The starting design is an 88-residue helical minibinder, and modelling finds no definite place for it on its target, a nucleotidyltransferase domain-containing protein from Thermococcus sp. All structures and effects described here come from computation, not from experiment.

Target sequence: MSIIEQLRRDFRPFKDDCMGILLYGSYVRGEATERSDVDVCLVNPKAGTYERVLERLGGKYDVKVFEELPLYIQIEVIKNHRVIYGDELELSEYFYRFRKL

Starting design: SLAERIRDLGFELIEDWFEDDEEAQEFAKEQFEERVREVLNDPSLSQREKDRKVKQLLFDYLGPPPEFRERAREELREVEEEEEAEQQ

Computed backbone of the complex, before any changes:
């Protein structure tokens, strides 16, 4: 089972509680090893969602909240991610505020 | 001022960090500069408070990656020492 299929199964309970649920980091860059953490980012989660995700999945995934990340990581997420859940058009428009055009 | 020197340090780190990505450089510089400008233009803050808040922006908001954090700390220490010497 691919990492994407695993993430979709594990994060399904939270799919409507965030604007997006994204895979980022070494797995997206193709640099992951067996020791690499699986980095997951919650975009604009509803109140309480992050805590519920940590309780259920925090031992399995390294979960962060996009809006609380340092700028350099926010930029990495915007540029290199895979959407697990979320409307890609809505996410693209939301991320537009963080980019110069 | 110390705050302005710290802002310039942040720009240098951004340039090196994103050296092959001009869009990322411009975006990061604009975001960092905007936050620094908000601090510098806040009339309720003393200069000491402005300096402290800009330092926080460098390490917490911009958040240099691990390979740049030690460089940032070293360069910040040098800037602070130079500023103190000039004010004595």
């Amino acid at each position: 089972m691919s990492i994407i299929e695993q993430l979709r199964r594990d994060f399904r309970p939270f799919k409507d509680d965030c604007m997006g649920i994204l895979l980022y980091g070494s797995y997206v860059r193709g640099e992951a090893t067996e020791r690499s953490d699986v980095d997951v980012c919650l975009v604009n989660p509803k109140a309480g969602t992050y805590e519920r995700v940590l309780e259920r999945l925090g031992g399995k995934y390294d979960v962060k909240v996009f809006e609380e990340l340092p700028l350099y990581i926010q930029i990495e997420v915007i540029k290199n991610h895979r959407v697990i859940y979320g409307d890609e058009l809505e996410l693209s428009e939301y991320f537009y505020r963080f980019r110069k055009l | 001022s110390l705050a302005e020197r710290i802002r310039d340090l942040g720009f240098e780190l951004i340039e090196d960090w994103f050296e092959d990505d001009e869009e990322a450089q411009e975006f990061a510089k604009e975001q960092f500069e905007e936050r620094v400008r908000e601090v510098l233009n806040d009339p309720s803050l003393s200069q000491r408070e402005k300096d402290r808040k800009v330092k926080q922006l460098l390490f917490d908001y911009l958040g240099p990656p691990p390979e740049f954090r030690e460089r940032a700390r070293e360069e910040l220490r040098e800037v602070e020492e130079e500023e103190e010497a000039e004010q004595q």

Each trial makes a few changes to the current lead, meaning the best design so far. Changed residues always belong to the binder.

Q: What do Gln31Tyr in helix 2, Tyr61Val in helix 3 and the loop change Pro64Leu do to the starting design?

A: With the design unplaced, the old residues have no known partners. The trio is predicted to impair binding. The variant cannot be placed reliably either, so contacts offer no explanation, and the starting design stays the current lead.

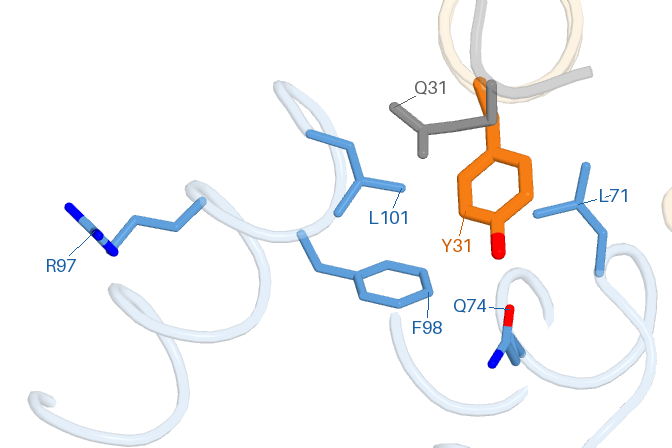
Gln31Tyr near the target's Leu71, Gln74 and Phe98, with the old side chain gray, the new one orange and target residues blue. Only one of the repeated predictions is pictured each time, with dashes for its possible hydrogen bonds; the text goes by what most predictions agree on, which may be fewer bonds.

Q: How about Ala24Ser, Phe27Met and Gln31Met, all in helix 2?

A: Again the old residues have no assignable contacts. This set is predicted to boost binding greatly, and it becomes the current lead. The binder now takes a definite position, with Ser24 hydrogen bonding to the target's Lys79. Met27 lies against the target's Ile75, Ile78, Lys79 and Arg99, and Met31 against its Leu71, Gln74, Ile75 and Ile78. Flexible, oily methionines plausibly suit this largely hydrophobic patch, though no single change can claim the credit.

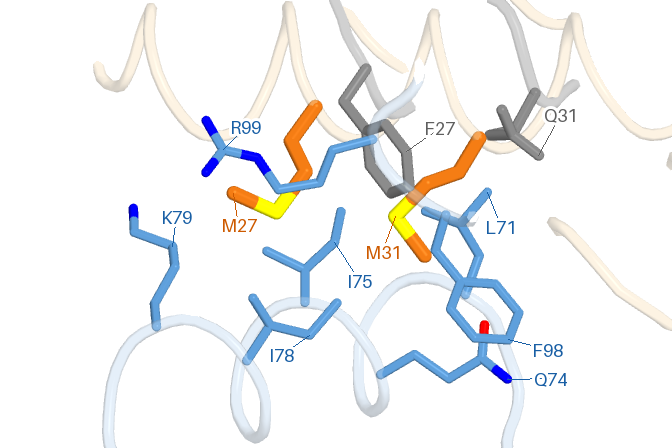
Phe27Met and Gln31Met with the target's Leu71, Ile75, Ile78 and Lys79.

Q: What happens with Ala28Val, Glu30Val and Leu62Tyr?

A: Ala28 grazes the target's Leu71 and Ile75, Glu30 rests on its Arg99, and Leu62 just reaches its Leu71. The variant is expected to be a much weaker binder. It loses its defined position, perhaps because larger side chains at 28 and 62 crowd the area around Leu71.

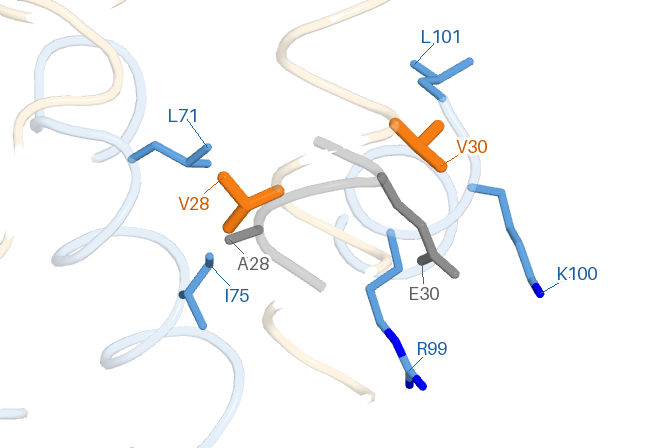
Glu30Val and Ala28Val with the target's Leu71, Ile75 and Arg99.

Q: Where do Phe18Tyr in helix 1 and Phe59Leu in helix 3 take the design?

A: Phe18 sits against the target's Tyr72 and Ile75, while Phe59 makes no lasting contact. The pair is predicted to improve binding substantially, and both changes join the current lead.

Tyr18 only brushes the same partners, and Leu59 stays off the target, so local contacts don't explain the gain. Elsewhere, Met31 trades the target's Ile78 for Arg99, Glu34 meets its Lys100, and Arg35 hydrogen bonds to the backbone of its Phe98. The changes may act indirectly, by adjusting how the binder's helices sit.

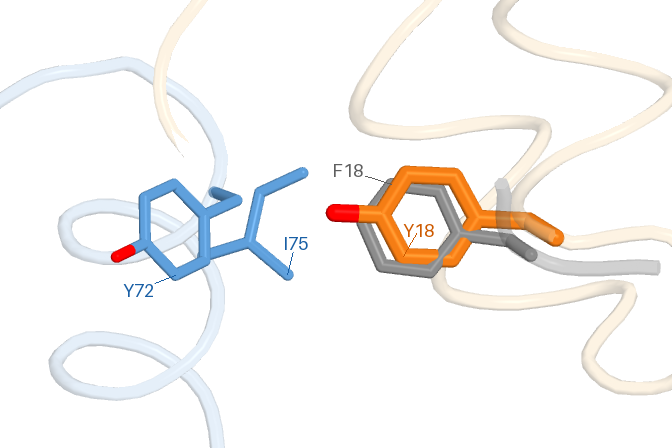
Phe18Tyr beside the target's Tyr72 and Ile75.

Q: What is the effect of Ala28Glu, Glu30Gln and Arg35Val?

A: Ala28 lies at the edge of the target's Leu71 and Ile75, Glu30 forms a salt bridge with its Arg99, and Arg35 leans on its Phe98 while bonding to that backbone. Binding is predicted to diminish sharply, and the binder's position becomes uncertain. Glutamine cannot form the salt bridge, valine cannot make arginine's hydrogen bond, and a charge lands beside hydrophobic residues. Any of these could contribute.

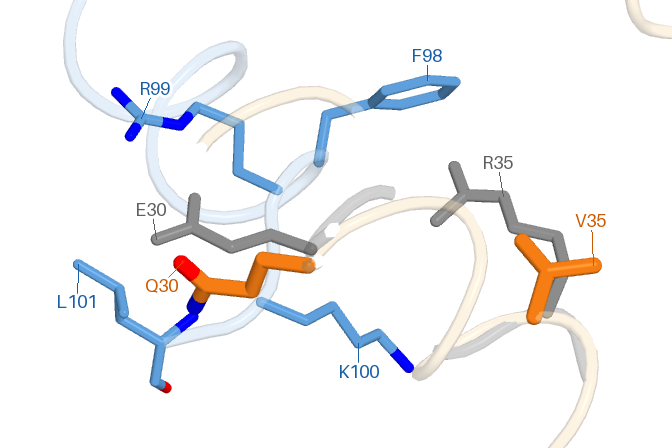
Arg35Val and Glu30Gln, laid onto the earlier design's pose, with the target's Phe98 and Arg99.

Q: And Glu30Phe with Met31Thr?

A: Glu30 pairs with the target's Arg99, and Met31 spans its Leu71, Gln74, Ile75, Phe98 and Arg99. These changes are predicted to be harmful. Phe30 lies along Phe98, Arg99 and Lys100, but Thr31 reaches only Leu71 and Phe98. The binder's Glu23 picks up the bridge to Arg99, while Glu34 and Arg35 lose their contacts. Threonine is probably too short to fill methionine's place.

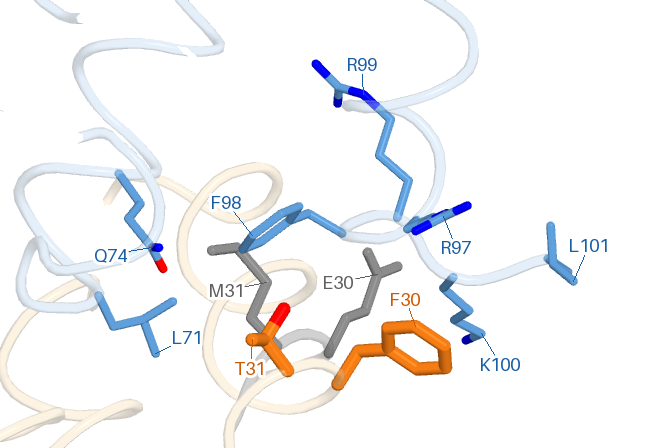
Met31Thr and Glu30Phe with the target's Leu71, Phe98, Arg99 and Lys100.

Q: How does the design respond to Asp21Tyr, Glu38Arg and Tyr61Met?

A: Asp21, in a loop, forms a salt bridge with the target's Lys79, and Glu38 has no regular partner. Tyr61 nestles against the target's Pro70, Leu71 and Gln74, hydrogen bonding to Gln74 and, backbone to backbone, to Leu71. The set is predicted to impair binding severely, and no dependable placement remains. Removing both a salt bridge and a well-connected ring is a likely cause.

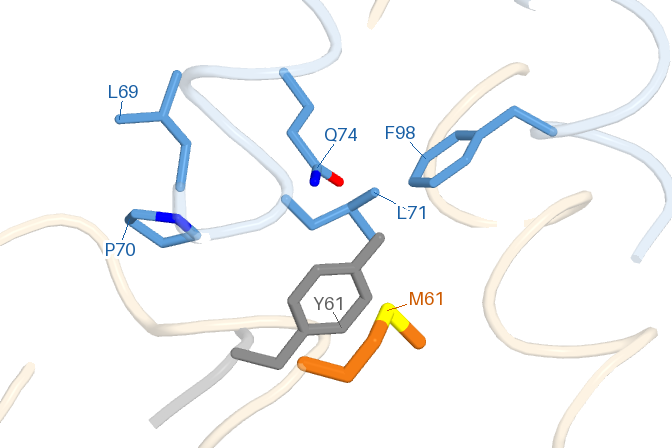
Tyr61Met with the target's Pro70, Leu71 and Gln74.

Q: What comes of Glu33Asp, Glu34Ala and Glu38Leu in helix 2?

A: Of these glutamates only Glu34 steadily touches the target, at Lys100. The variant is expected to be a stronger binder and takes over as the current lead. Asp33 remains out of contact, Ala34 still meets Lys100, and Leu38 now reaches the target's Leu101. Glu30 also settles against Arg99. The leucine pairing may extend the hydrophobic interface, and alanine favors a helix, but the contributions cannot be separated.

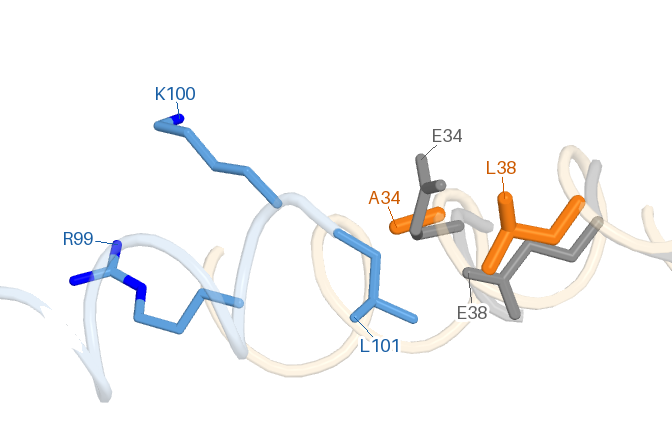
Glu34Ala and Glu38Leu with the target's Lys100 and Leu101.

Q: What about Leu38Ile and Leu62Gly?

A: Leu38 contacts the target's Leu101, and Leu62 now sits against its Leu71. The pair is predicted to diminish binding. Ile38 keeps its partner, but Gly62 hardly reaches Leu71, and Pro64 leaves the target's Pro70, although Met31 regains Ile78. Glycine is the likelier culprit, since it removes a hydrophobic side chain and tends to loosen helices.

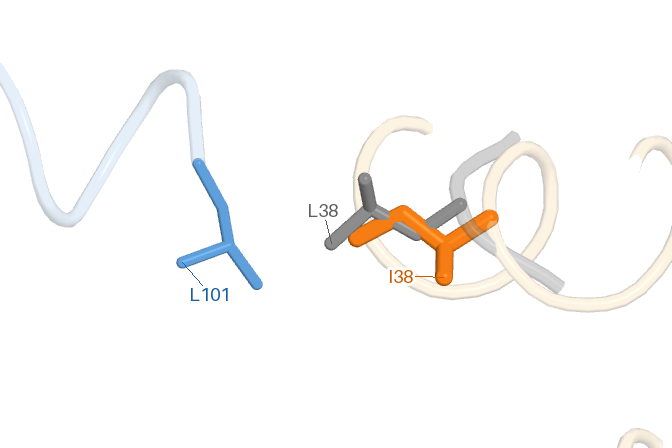
Leu38Ile beside the target's Leu101.

Q: How do Met27Phe, Ala34Glu and Leu59Phe, each restoring a starting residue, fare together?

A: Met27 touches the target's Ile75, Ile78, Lys79 and Arg99, Ala34 touches its Lys100, and Leu59 is off the interface. The combination is predicted to be very harmful. Phe27 gives up Ile78 and Lys79 for Phe98, Glu34 moves to Leu101, and Phe59 stays off the target. The binder's Glu23 also loses a salt bridge with Lys79. Helix 2 seems to have shifted, though which change moves it is unclear.

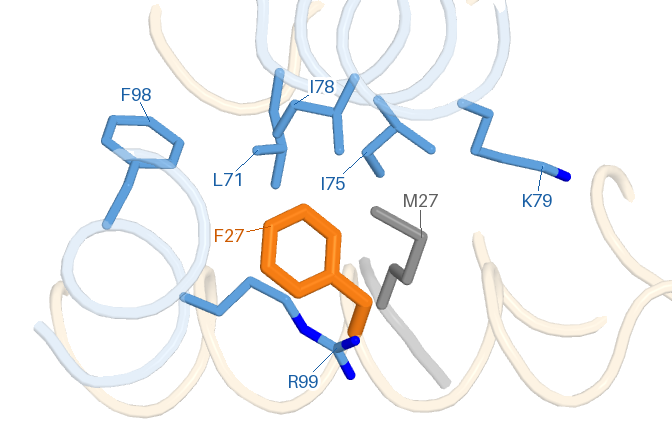
Met27Phe with the target's Ile75, Ile78, Lys79, Phe98 and Arg99.

Q: What follows from Ala28Glu, Met31Phe and Leu38Ser?

A: Ala28 skims the target's Leu71 and Ile75, Met31 fills the space between those residues and Phe98, and Leu38 covers the target's Leu101. A much weaker binder is expected, with no settled position. Two polar side chains now face hydrophobic surfaces, and a rigid ring may fit poorly where methionine can bend.

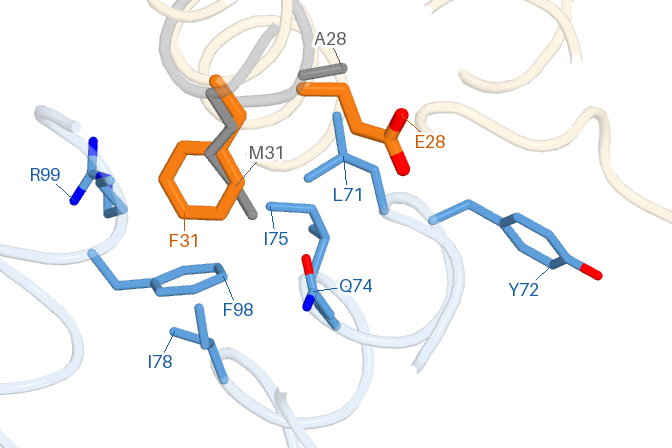
Met31Phe and Ala28Glu with the target's Leu71, Ile75 and Phe98.

Q: What do Asp21Pro, Ala28Thr and Pro65Leu bring?

A: Asp21 pairs with the target's Lys79, Ala28 lightly touches its Leu71 and Ile75, and the loop residue Pro65 rests on its Tyr72. Binding is predicted to be heavily impaired, and the binder cannot be placed with any certainty. Besides losing a salt bridge and enlarging residue 28, the variant adds proline to one loop and removes it from another, which could reshape both.

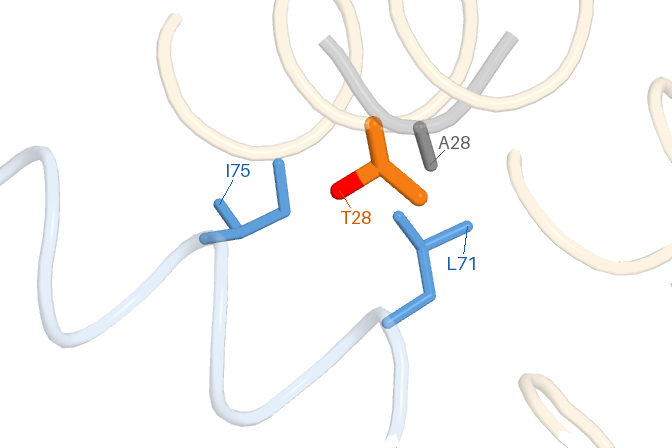
Ala28Thr next to the target's Leu71 and Ile75.

Q: What happens when Met27Phe comes with Asp33Glu and Gln87Glu?

A: Met27 lies on the target's Ile75, Ile78, Lys79 and Arg99, while Asp33 and Gln87, the latter in helix 4, have no steady partners. The set is predicted to be harmless but no real gain, so the current lead stands.

Phe27 keeps all of methionine's partners except Ile78, and both new glutamates stay off the target. Glu30 and Arg37 engage the target's Lys100 as Ala34 leaves it. Position 27 evidently can accept a ring, so the earlier loss with Met27Phe probably depended on Ala34Glu, Leu59Phe or both.

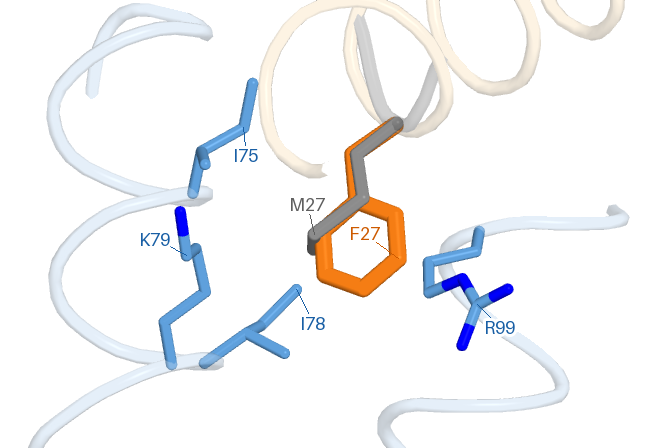
Met27Phe with the target's Ile75, Ile78, Lys79 and Arg99.

Q: How does Ala28Val do alongside Tyr61Phe?

A: Ala28 sits just within reach of the target's Leu71 and Ile75, and Tyr61 combines packing with hydrogen bonds to its Leu71 and Gln74. The pair is predicted to diminish binding greatly. Val28 presses on Ile75, Phe61 retains only packing with Leu71, and Glu23 loses its bridge to the target's Lys79. Phenylalanine lacks the hydroxyl that probably bonds to Gln74, and valine may nudge helix 2 out of place.

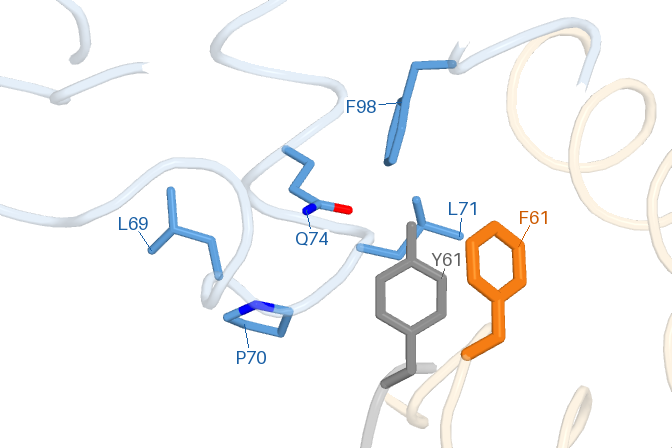
Tyr61Phe with the target's Pro70, Leu71 and Gln74.

Q: And Tyr61Phe with Ala28Leu and Arg35Phe?

A: Tyr61 and Ala28 flank the target's Leu71, while Arg35 bonds to the backbone of its Phe98 and lies against Phe98 and Leu101. This trio is predicted to be highly harmful, leaving the binding position unresolved. Two side chains lose their ability to hydrogen bond. Every larger residue tried at 28 has also accompanied a large predicted loss, which suggests tight space, though none was tested alone.

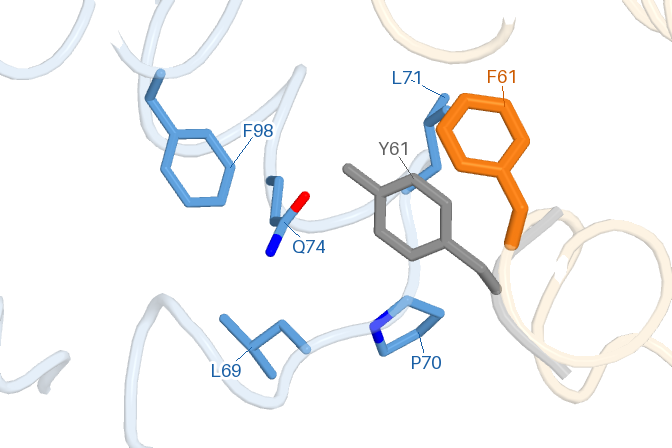
Tyr61Phe, laid onto the earlier design's pose, with the target's Pro70, Leu71 and Gln74.

Q: What is the result of Arg35Leu, Tyr61Phe and Pro64Ile?

A: Arg35 engages the target's Phe98 and Leu101, Tyr61 its Pro70, Leu71 and Gln74, and Pro64 its Pro70 and Tyr72. The variant is expected to be a far weaker binder. Leu35 touches only Leu101, and Ile64 loses steady contact. Phe61 keeps the backbone bond to Leu71 and some packing, but no longer bonds to Gln74. Hydrophobic bulk apparently cannot replace these specific bonds and shapes.

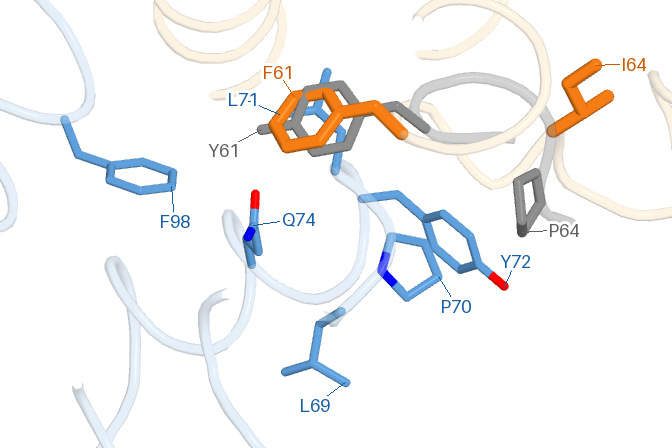
Tyr61Phe and Pro64Ile with the target's Pro70, Leu71, Tyr72 and Gln74.

Q: How do Arg35Ile, Arg37Gln and Tyr61Lys play out?

A: Arg35 holds the target's Phe98 and Leu101, Arg37 has no consistent partner, and Tyr61 rests against the target's Pro70, Leu71 and Gln74. Binding is predicted to be strongly impaired. Neither Ile35 nor Gln37 makes steady contact. Lys61 keeps the Leu71 backbone bond and adds bonds to the backbone of the target's Glu67 and Leu69, but the ring's packing is gone and both Pro64 and Pro65 lose contacts. The new bonds seem to be poor compensation.

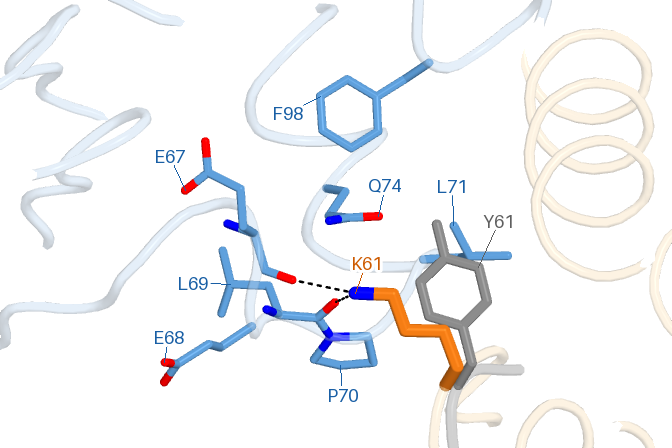
Tyr61Lys with the target's Glu67, Leu69, Leu71 and Gln74.

Q: What do Met31Gln and Arg35Lys do?

A: Met31 reaches the target's Leu71, Gln74, Ile75, Phe98 and Arg99, and Arg35 bonds to the Phe98 backbone. The pair is predicted to diminish binding steeply. Gln31 touches Leu71 and Phe98 and takes over that backbone bond, while Lys35 has no steady partner. The binder's Glu23 also switches from Lys79 to Arg99. Similar length or charge seems insufficient: glutamine is more polar than methionine, and lysine lacks arginine's flat hydrogen-bonding tip.

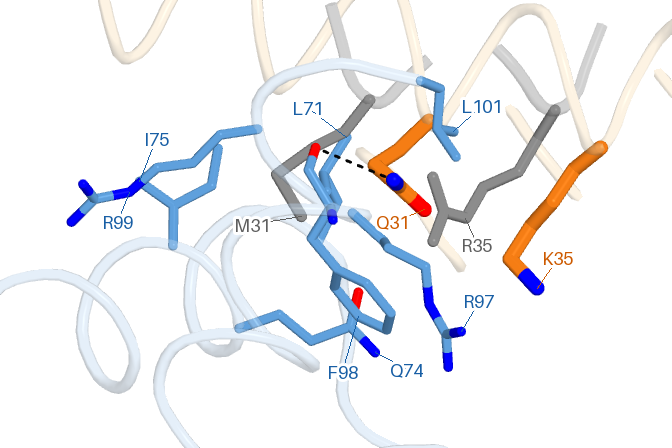
Met31Gln and Arg35Lys with the target's Leu71, Ile75, Phe98 and Leu101.

The best design overall is the lead set by the eighth trial, carrying Phe18Tyr, Ala24Ser, Phe27Met, Gln31Met, Glu33Asp, Glu34Ala, Glu38Leu and Phe59Leu. It has a confidently modelled interface and is expected to be a much stronger binder than the starting design.

Final design: SLAERIRDLGFELIEDWYEDDEESQEMAKEMFDARVRLVLNDPSLSQREKDRKVKQLLLDYLGPPPEFRERAREELREVEEEEEAEQQ

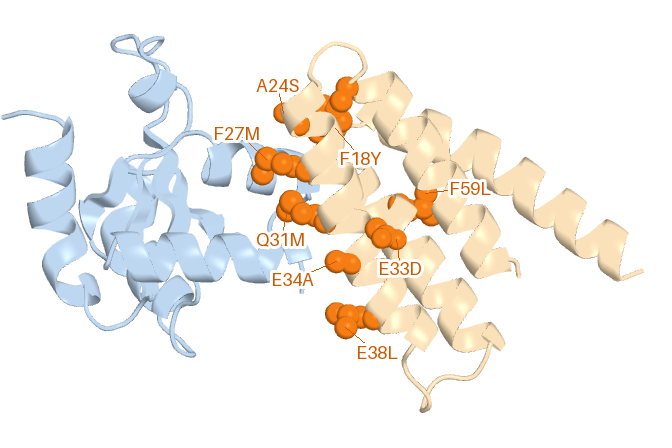
The whole final complex, with the target pale blue, the binder pale orange and side chains that differ from the start as orange spheres.

Since changes always came in groups, preferences at single positions are inferences. The predictions favor a binder that covers the target's Leu71, Ile75, Ile78 and Phe98 with hydrophobic side chains: flexible methionine at 31, methionine or perhaps phenylalanine at 27, and leucine at 62. Leucine at 38 extends the cover to the target's Leu101, and prolines at 64 and 65 meet its Pro70 and Tyr72.

Around that core, they favor tyrosine at 61 to pack and bond with the target's Gln74, and arginine at 35 to reach its Phe98 backbone. The binder's Asp21, Glu23 and Ser24 complement the target's Lys79, and Glu30 pairs with its Arg99 and Lys100. Alanine at 34, tyrosine at 18 and leucine at 59 are worth keeping, though their roles are less clear. The predictions argue against anything larger than alanine at 28, polar or aromatic residues at 31, glycine at 62, and even conservative replacements for Arg35 and Tyr61.